# Mutations in a minibinder against cytochrome c

The starting design is an 86-residue helical minibinder that meets cytochrome c with its second and third helices and the loop between them. Structures and binding outcomes alike are computed here, and none is measured.

Target: MKFRYAIALPVAALLSSCGQQPEVSMKDFMAKQVQPTAQTYWDAVQFINDETGVHDIYPKTDADWEKTRKAAEDMRKFGELLQTDAYAKGRNPDWKQFAQGLVDISKQAEQAAKDKSADKVFEVGGTMYSVCSACHTIYPPPVPASTPIPNTGGAPG

Starting design: MKSLKEIKKEFVEYLLEIFEKNKEIYKGYSKRELIYALQKEMNKIFMKHPDLIVEMANYIPILVEEFKKDPDGFIEALKEFKKLLQ

Structure prediction before any mutation:
């Protein structure tokens, strides 16, 4: 009768013993989750002016707006994860301040998508980039090539 | 450690420095180009005050609107605000 609980307890204890380290390394978390999600949000609204004229990109369907909203929701969750002991243990207090900035701007980013406001999505995306850039200046990525891309699409960089 | 007044003073002093240095270049930028340039320049102050980045960065479009309306008047307004914070 109690063997089922005894077997489950040792497995749970082993997972708890390893739980101080994140399941996903910081490098993989940033490269495979945070960056693509931020890019989805930044790609949603682009104001392009080239030789062929003005080409504004913005969400046009409810599915497009939901994709943009979901990206912002996920960015908020990532900001919360960055504050957990798995990612924050041993870092200076400013680490959690940067991560809270990401949480706060991601809430505004989600609301901009709910409001279906392309202008607000563009502006909030720029502020989100500033949070990422400032954090990466203090806490550089292990691979020097990656920083978040600005909300201006590709225009300023 | 720093009071809010001291942080505002640091922010205004930094804005004044970059706008005075780059006034003629910035006059030639579009609003979007200037927003991006200010985001890059202000990174130095953002990293010192991580708890205020969202507030400070959200102010950038407002600064750009005021500068583009009257570049010289904007710079003079920053000088006056700096005096009020001393």
């Amino acid at each position: 009768m109690k063997f089922r609980y005894a077997i489950a307890l040792p497995v749970a204890a082993l997972l708890s013993s390893c739980g101080q380290q994140p399941e996903v390394s910081m490098k993989d978390f940033m490269a495979k989750q945070v960056q693509p999600t931020a890019q989805t949000y930044w790609d949603a609204v682009q104001f392009i002016n080239d030789e062929t004229g003005v080409h504004d990109i913005y969400p046009k369907t409810d599915a497009d707006w939901e994709k943009t909203r979901k990206a912002a929701e996920d960015m908020r969750k990532f900001g919360e994860l960055l504050q957990t002991d798995a990612y924050a243990k041993g870092r200076n207090p400013d680490w959690k301040q940067f991560a809270q900035g990401l949480v706060d701007i991601s809430k505004q980013a989600e609301q901009a998508a709910k409001d279906k406001s392309a202008d607000k999505v563009f502006e909030v995306g720029g502020t989100m980039y500033s949070v990422c850039s400032a954090c990466h200046t203090i806490y550089p990525p292990p691979v020097p090539a990656s920083t978040p891309i600005p909300n201006t699409g590709g225009a300023p960089g | 450690m720093k009071s809010l007044k001291e942080i505002k003073k640091e922010f205004v002093e930094y804005l004044l420095e970059i706008f005075e240095k780059n006034k003629e270049i910035y006059k030639g930028y579009s609003k979007r180009e200037l927003i991006y340039a200010l985001q890059k320049e202000m990174n130095k102050i953002f990293m010192k005050h991580p708890d205020l980045i969202v507030e400070m960065a959200n102010y950038i479009p407002i600064l750009v609107e005021e500068f583009k309306k009257d570049p010289d008047g904007f710079i003079e307004a920053l000088k006056e605000f700096k005096k009020l914070l001393q």

The site is mostly helical. From binder helix 2, Arg32 lies against target Phe47 and Phe122, Gln39 and Asn43 form hydrogen bonds, and Met47 covers target Thr137 and Ile138. From helix 3, Ile53, Val54 and Ala57 rest on a surface that includes target Phe98, Ile105 and Thr127. All mutations are in the binder.

## Round 1

For p.Arg32Asn + p.Tyr36Phe + p.Asn43Asp + p.Ala57Glu, the model expects binding to fall sharply. The variant cannot be placed reliably, so its contacts are unknown. Asn32 may be too short to reach target Phe47 and Phe122, and Glu57 may crowd target Thr127, but neither effect is isolated.

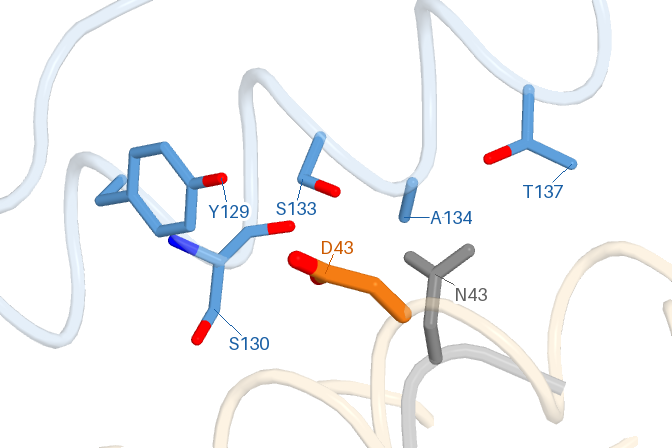
p.Asn43Asp, overlaid on the earlier pose near target Ser130, Ala134 and Thr137, with the old side chain gray, the new orange and target residues blue. The close-ups each come from a single predicted structure, whose polar contacts are dashed; some don't hold up in repeat predictions, and the text doesn't count them.

## Round 2

When p.Phe46Leu + p.Met47Arg + p.Asp51Glu is put into the binder, predicted affinity drops steeply. Again no dependable binding mode emerges. Arg47 plausibly brings an unwelcome charge to target Thr137 and Ile138, while Leu46 removes the ring that lay against target Ser130.

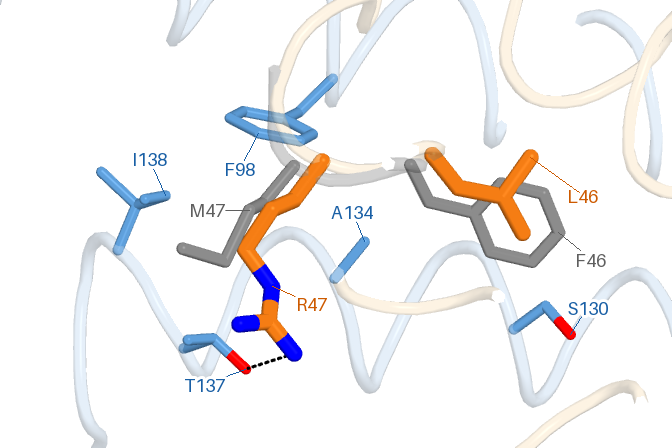
p.Met47Arg and p.Phe46Leu beside target Ser130, Thr137 and Ile138.

## Round 3

Per the model, binding after p.Asp51Trp + p.Ile53Arg moves far downward. The variant's position is uncertain. Ile53 had nestled against target Phe98, Ser130 and Val131, a largely nonpolar spot that probably suits arginine poorly. Trp51 also adds bulk where aspartate only grazed target Gln97.

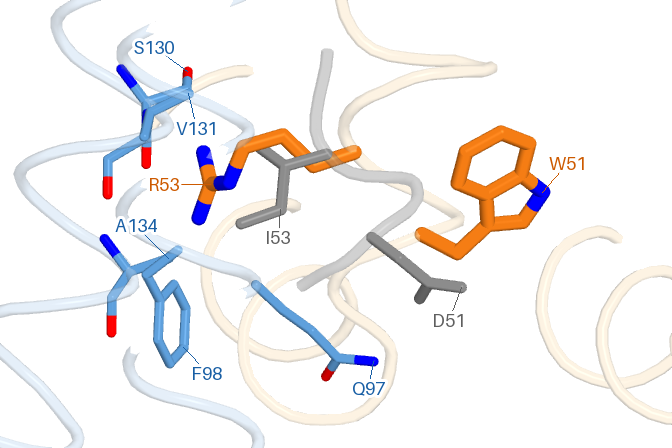
p.Ile53Arg and p.Asp51Trp, overlaid on the earlier pose near target Gln97, Phe98 and Val131.

## Round 4

When p.Tyr36Val + p.Asp51Ala is introduced, predicted binding improves, and both mutations are carried forward. Tyr36 had leaned on Pro150 and Pro156 in the target's tail, whereas Val36 meets target Phe122. Ala51 settles against target Gln97.

Binder Arg32 gains a salt bridge to target Asp119, and Gln39 gains hydrogen bonds to target Glu123 and Ser130. Smaller side chains may let the helix reseat, although Asn43 loses its bond to target Thr137 and Ile53 leaves target Ser130 and Val131.

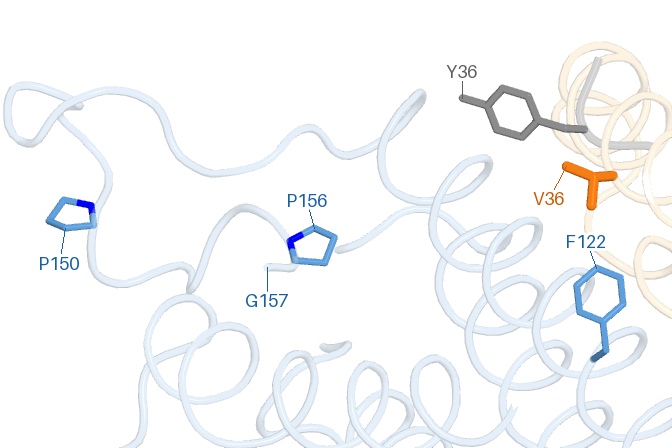
p.Tyr36Val with target Phe122, Pro150 and Pro156.

## Round 5

For p.Leu16Met + p.Arg32Lys + p.Val54Glu, the model expects much weaker binding than for the best design so far. No trustworthy complex is obtained. Lys32 keeps the charge but lacks the flat guanidinium of arginine, which had met target Phe47, Phe122 and Asp119. Glu54 puts an acid where valine touched target Gly101 and Ile105. Either could be costly, as could the change at Leu16, away from the interface.

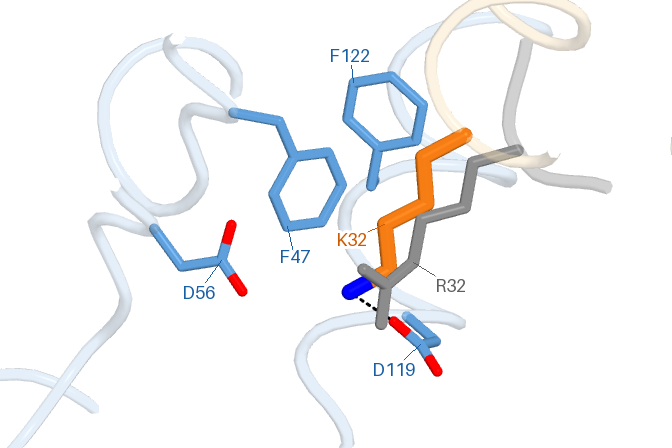
p.Arg32Lys among target Phe47, Asp56, Asp119 and Phe122.

## Round 6

With p.Ile35Phe + p.Asn43Asp + p.Phe46Tyr in the binder, predicted affinity rises, and this becomes the best design so far. Ile35 touched only target Glu123, while the larger Phe35 also reaches target Phe122, a plausible aromatic pairing. Asp43 trades a hydrogen bond to the backbone of target Ala134 for one to target Ser130, against which Tyr46 still rests.

Binder Arg32 adds a salt bridge to target Asp56, while Gln39 loses the bonds gained in round 4. Aspartate at 43, also present in round 1, is evidently tolerated in this setting.

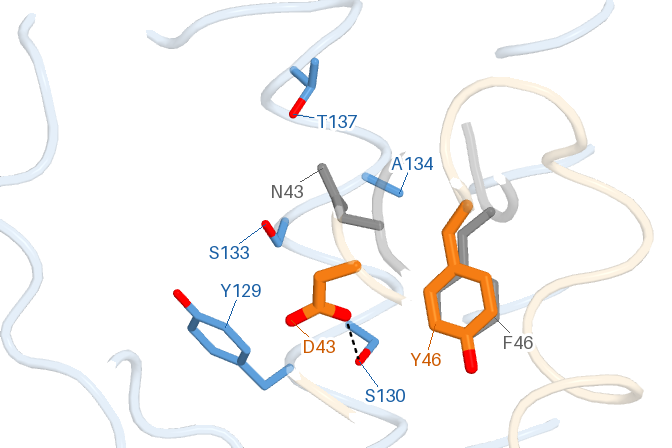
p.Asn43Asp and p.Phe46Tyr near target Ser130, Ser133 and Ala134.

## Round 7

Per the model, binding after p.Val36Met + p.Asp43Phe + p.Lys44Pro + p.Glu65Lys moves upward, and the whole set is kept. Met36 stays on target Phe122. Phe43 gives up the hydrogen bond to target Ser130 and covers target Ser133 and Ala134, whose small side chains may leave room for a ring. Binder Gln39 now bonds to Ser130 instead. Pro44 and Lys65 make no lasting contact with the target, and no single mutation can be credited.

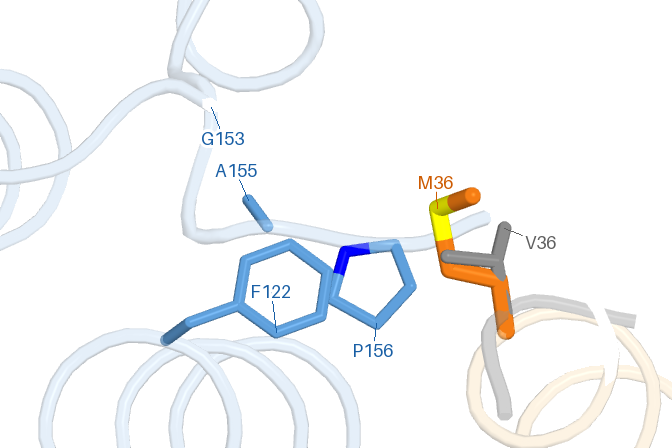
p.Val36Met with target Phe122 and Pro156.

## Round 8

When p.Phe19Leu + p.Ala77Asp is introduced, predicted binding is greatly weakened. Neither position, in helices 1 and 4, engages the target before or after, and binder Phe35 even gains contact with target Gly126. The contacts do not explain the loss, which may reflect a disturbed binder fold.

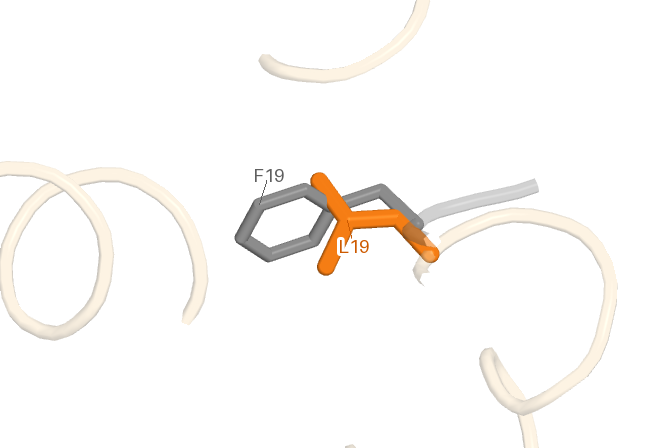
p.Phe19Leu, with no target residue close enough to draw.

## Round 9

For p.Gln39Leu + p.Met47Val, the model expects a large fall in binding. Leu39 touches target Gly126 but cannot form glutamine's hydrogen bonds to target Thr127 and Ser130, which may leave those hydroxyls without partners. Val47 meets the same target residues as methionine: Ala134, Thr137 and Ile138.

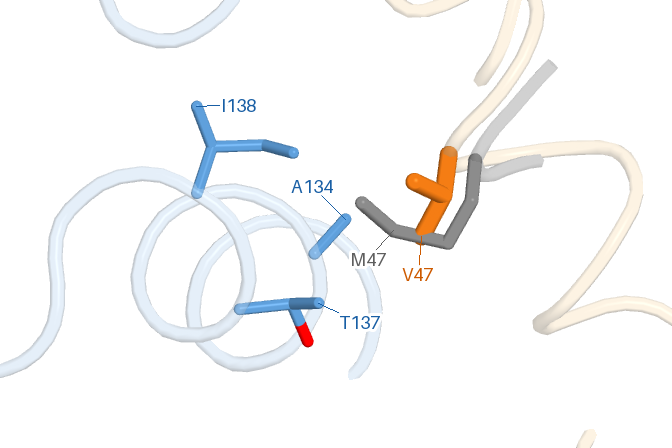
p.Met47Val facing target Ala134, Thr137 and Ile138.

## Round 10

When p.Met1Gln + p.Met47Val is put into the binder, predicted affinity falls. Residue 1 stays clear of the target, making Val47 the likelier cause. It keeps methionine's partners, but a short, branched side chain may fit them less snugly and is less favorable in a helix. The steeper decline in round 9 suggests that p.Gln39Leu carries its own cost.

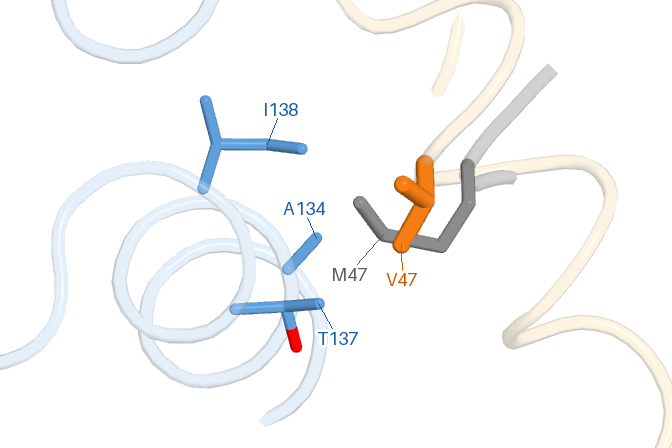
p.Met47Val beside target Ala134, Thr137 and Ile138.

## Round 11

Per the model, binding after p.Lys8Glu + p.Lys9Glu + p.Pro61Ala moves sharply downward. Pro61 sat against target Glu123, which Ala61 only brushes. Binder Phe35 loses target Phe122, and Gln39 loses its bond to target Thr127. Residues 8 and 9 lie outside the interface, but their charge reversals could strain helix 1 or repel the site's acidic residues at a distance.

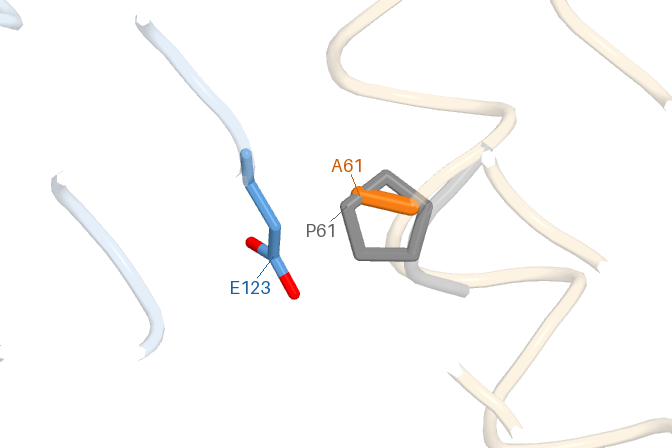
p.Pro61Ala next to target Glu123.

## Round 12

When p.Gln39Leu + p.Ile45Val + p.Pro61Ala is introduced, modelled binding is much weaker. Leu39 again forfeits the bonds to target Thr127 and Ser130, Ala61 draws back from target Glu123, and binder Phe35 slips off target Phe122. Val45 does not engage the target. As in round 9, the missing hydrogen bonds are a likely contributor.

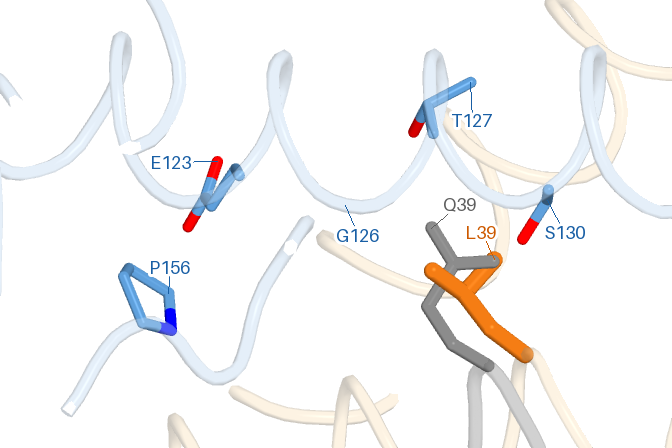
p.Gln39Leu near target Gly126, Thr127 and Ser130.

## Round 13

For p.Phe35Ile + p.Phe43Asn + p.Ala51Lys, the model expects binding to fall steeply. Ile35 only skims target Phe122 and Glu123, while Lys51 keeps contact with target Gln97. Asn43 restores the original hydrogen bonds to target Ala134 and Thr137, but binder Gln39 loses its bonds to target Thr127 and Ser130. The regained polar contacts apparently do not offset these losses and the removal of both rings.

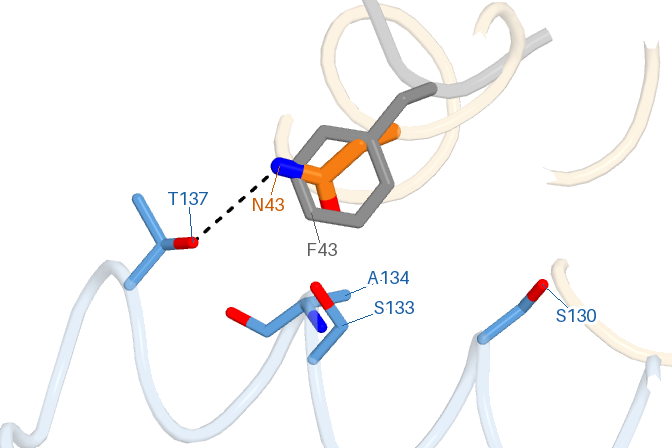
p.Phe43Asn with target Ser133, Ala134 and Thr137.

## Round 14

With p.Phe35Leu + p.Met47Thr + p.Pro61Ala + p.Ile62Glu in the binder, predicted affinity drops heavily. Leu35 keeps target Glu123 but misses target Phe122, Ala61 loosens from Glu123, and binder Gln39 loses its bond to target Thr127. Thr47 retains methionine's partners but is short, branched and more polar. Glu62 makes no lasting target contact. Several losses may be adding up.

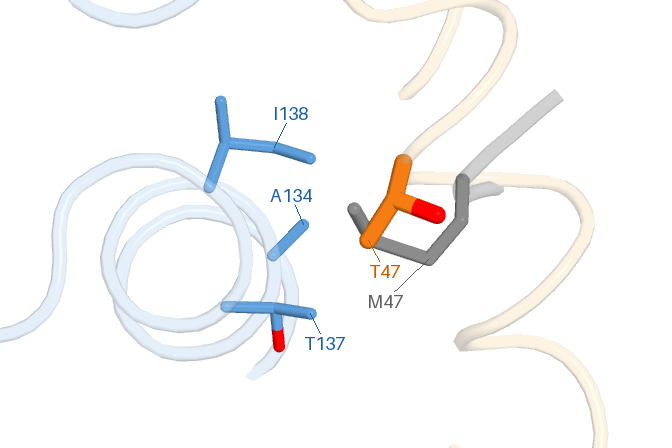
p.Met47Thr facing target Ala134, Thr137 and Ile138.

## Round 15

Per the model, binding after p.Met47Val + p.Pro61Ala moves downward. Val47 keeps its neighbors, Ala61 scarcely reaches target Glu123, and binder Phe35 and Gln39 again lose target Phe122 and Thr127, respectively. The decline is broadly like that of round 10, so p.Pro61Ala alone probably does not account for the large losses in rounds 11, 12 and 14.

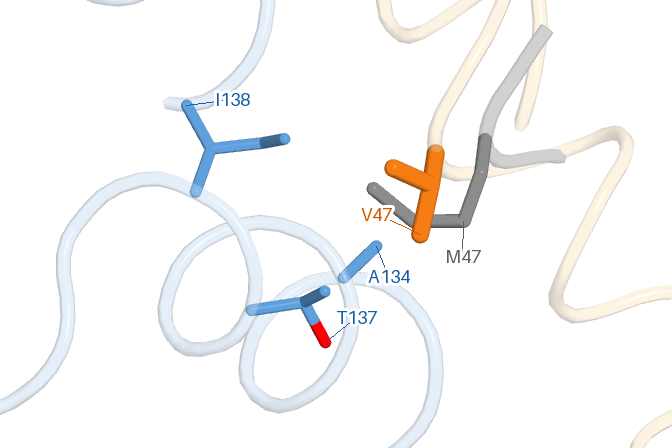
p.Met47Val against target Ala134, Thr137 and Ile138.

## Final design

The best design overall comes from round 7: MKSLKEIKKEFVEYLLEIFEKNKEIYKGYSKRELFMALQKEMFPIYMKHPALIVEMANYIPILVKEFKKDPDGFIEALKEFKKLLQ

Relative to the start, it carries p.Ile35Phe + p.Tyr36Met + p.Asn43Phe + p.Lys44Pro + p.Phe46Tyr + p.Asp51Ala + p.Glu65Lys. It is predicted to bind far better, through a confidently modelled interface.

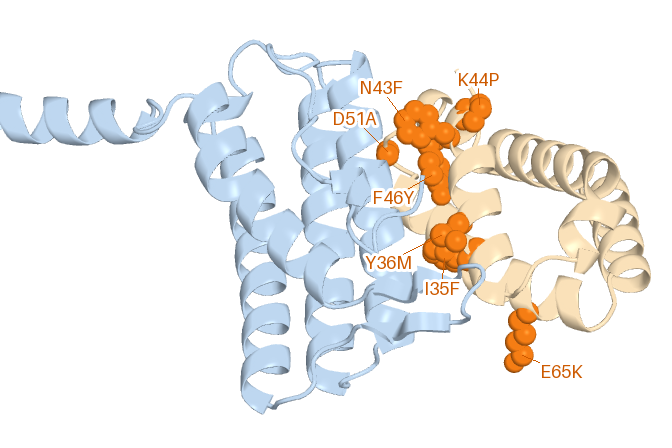
The final complex, with the target pale blue, the binder pale orange and side chains that differ from the start as orange spheres.

## What the target wants

Binder helix 2 carries most of the interface. The predictions favor arginine at 32, between target Asp56 and Asp119, and phenylalanine at 35 with a flexible nonpolar residue at 36, both against target Phe122. They favor glutamine at 39 for the hydroxyls of target Thr127 and Ser130, aromatic rings at 43 and 46, and methionine at 47 over target Ala134, Thr137 and Ile138.

In the loop and helix 3, they favor alanine at 51, nonpolar residues at 53, 54 and 57, and, more tentatively, proline at 61. Because mutations always come in groups, each preference is an inference.

The predictions argue against removing hydrogen bonding at 39, shortening residue 47, or placing charges at 47, 53, 54 or 57. They also warn against assuming that positions away from the interface are free to change.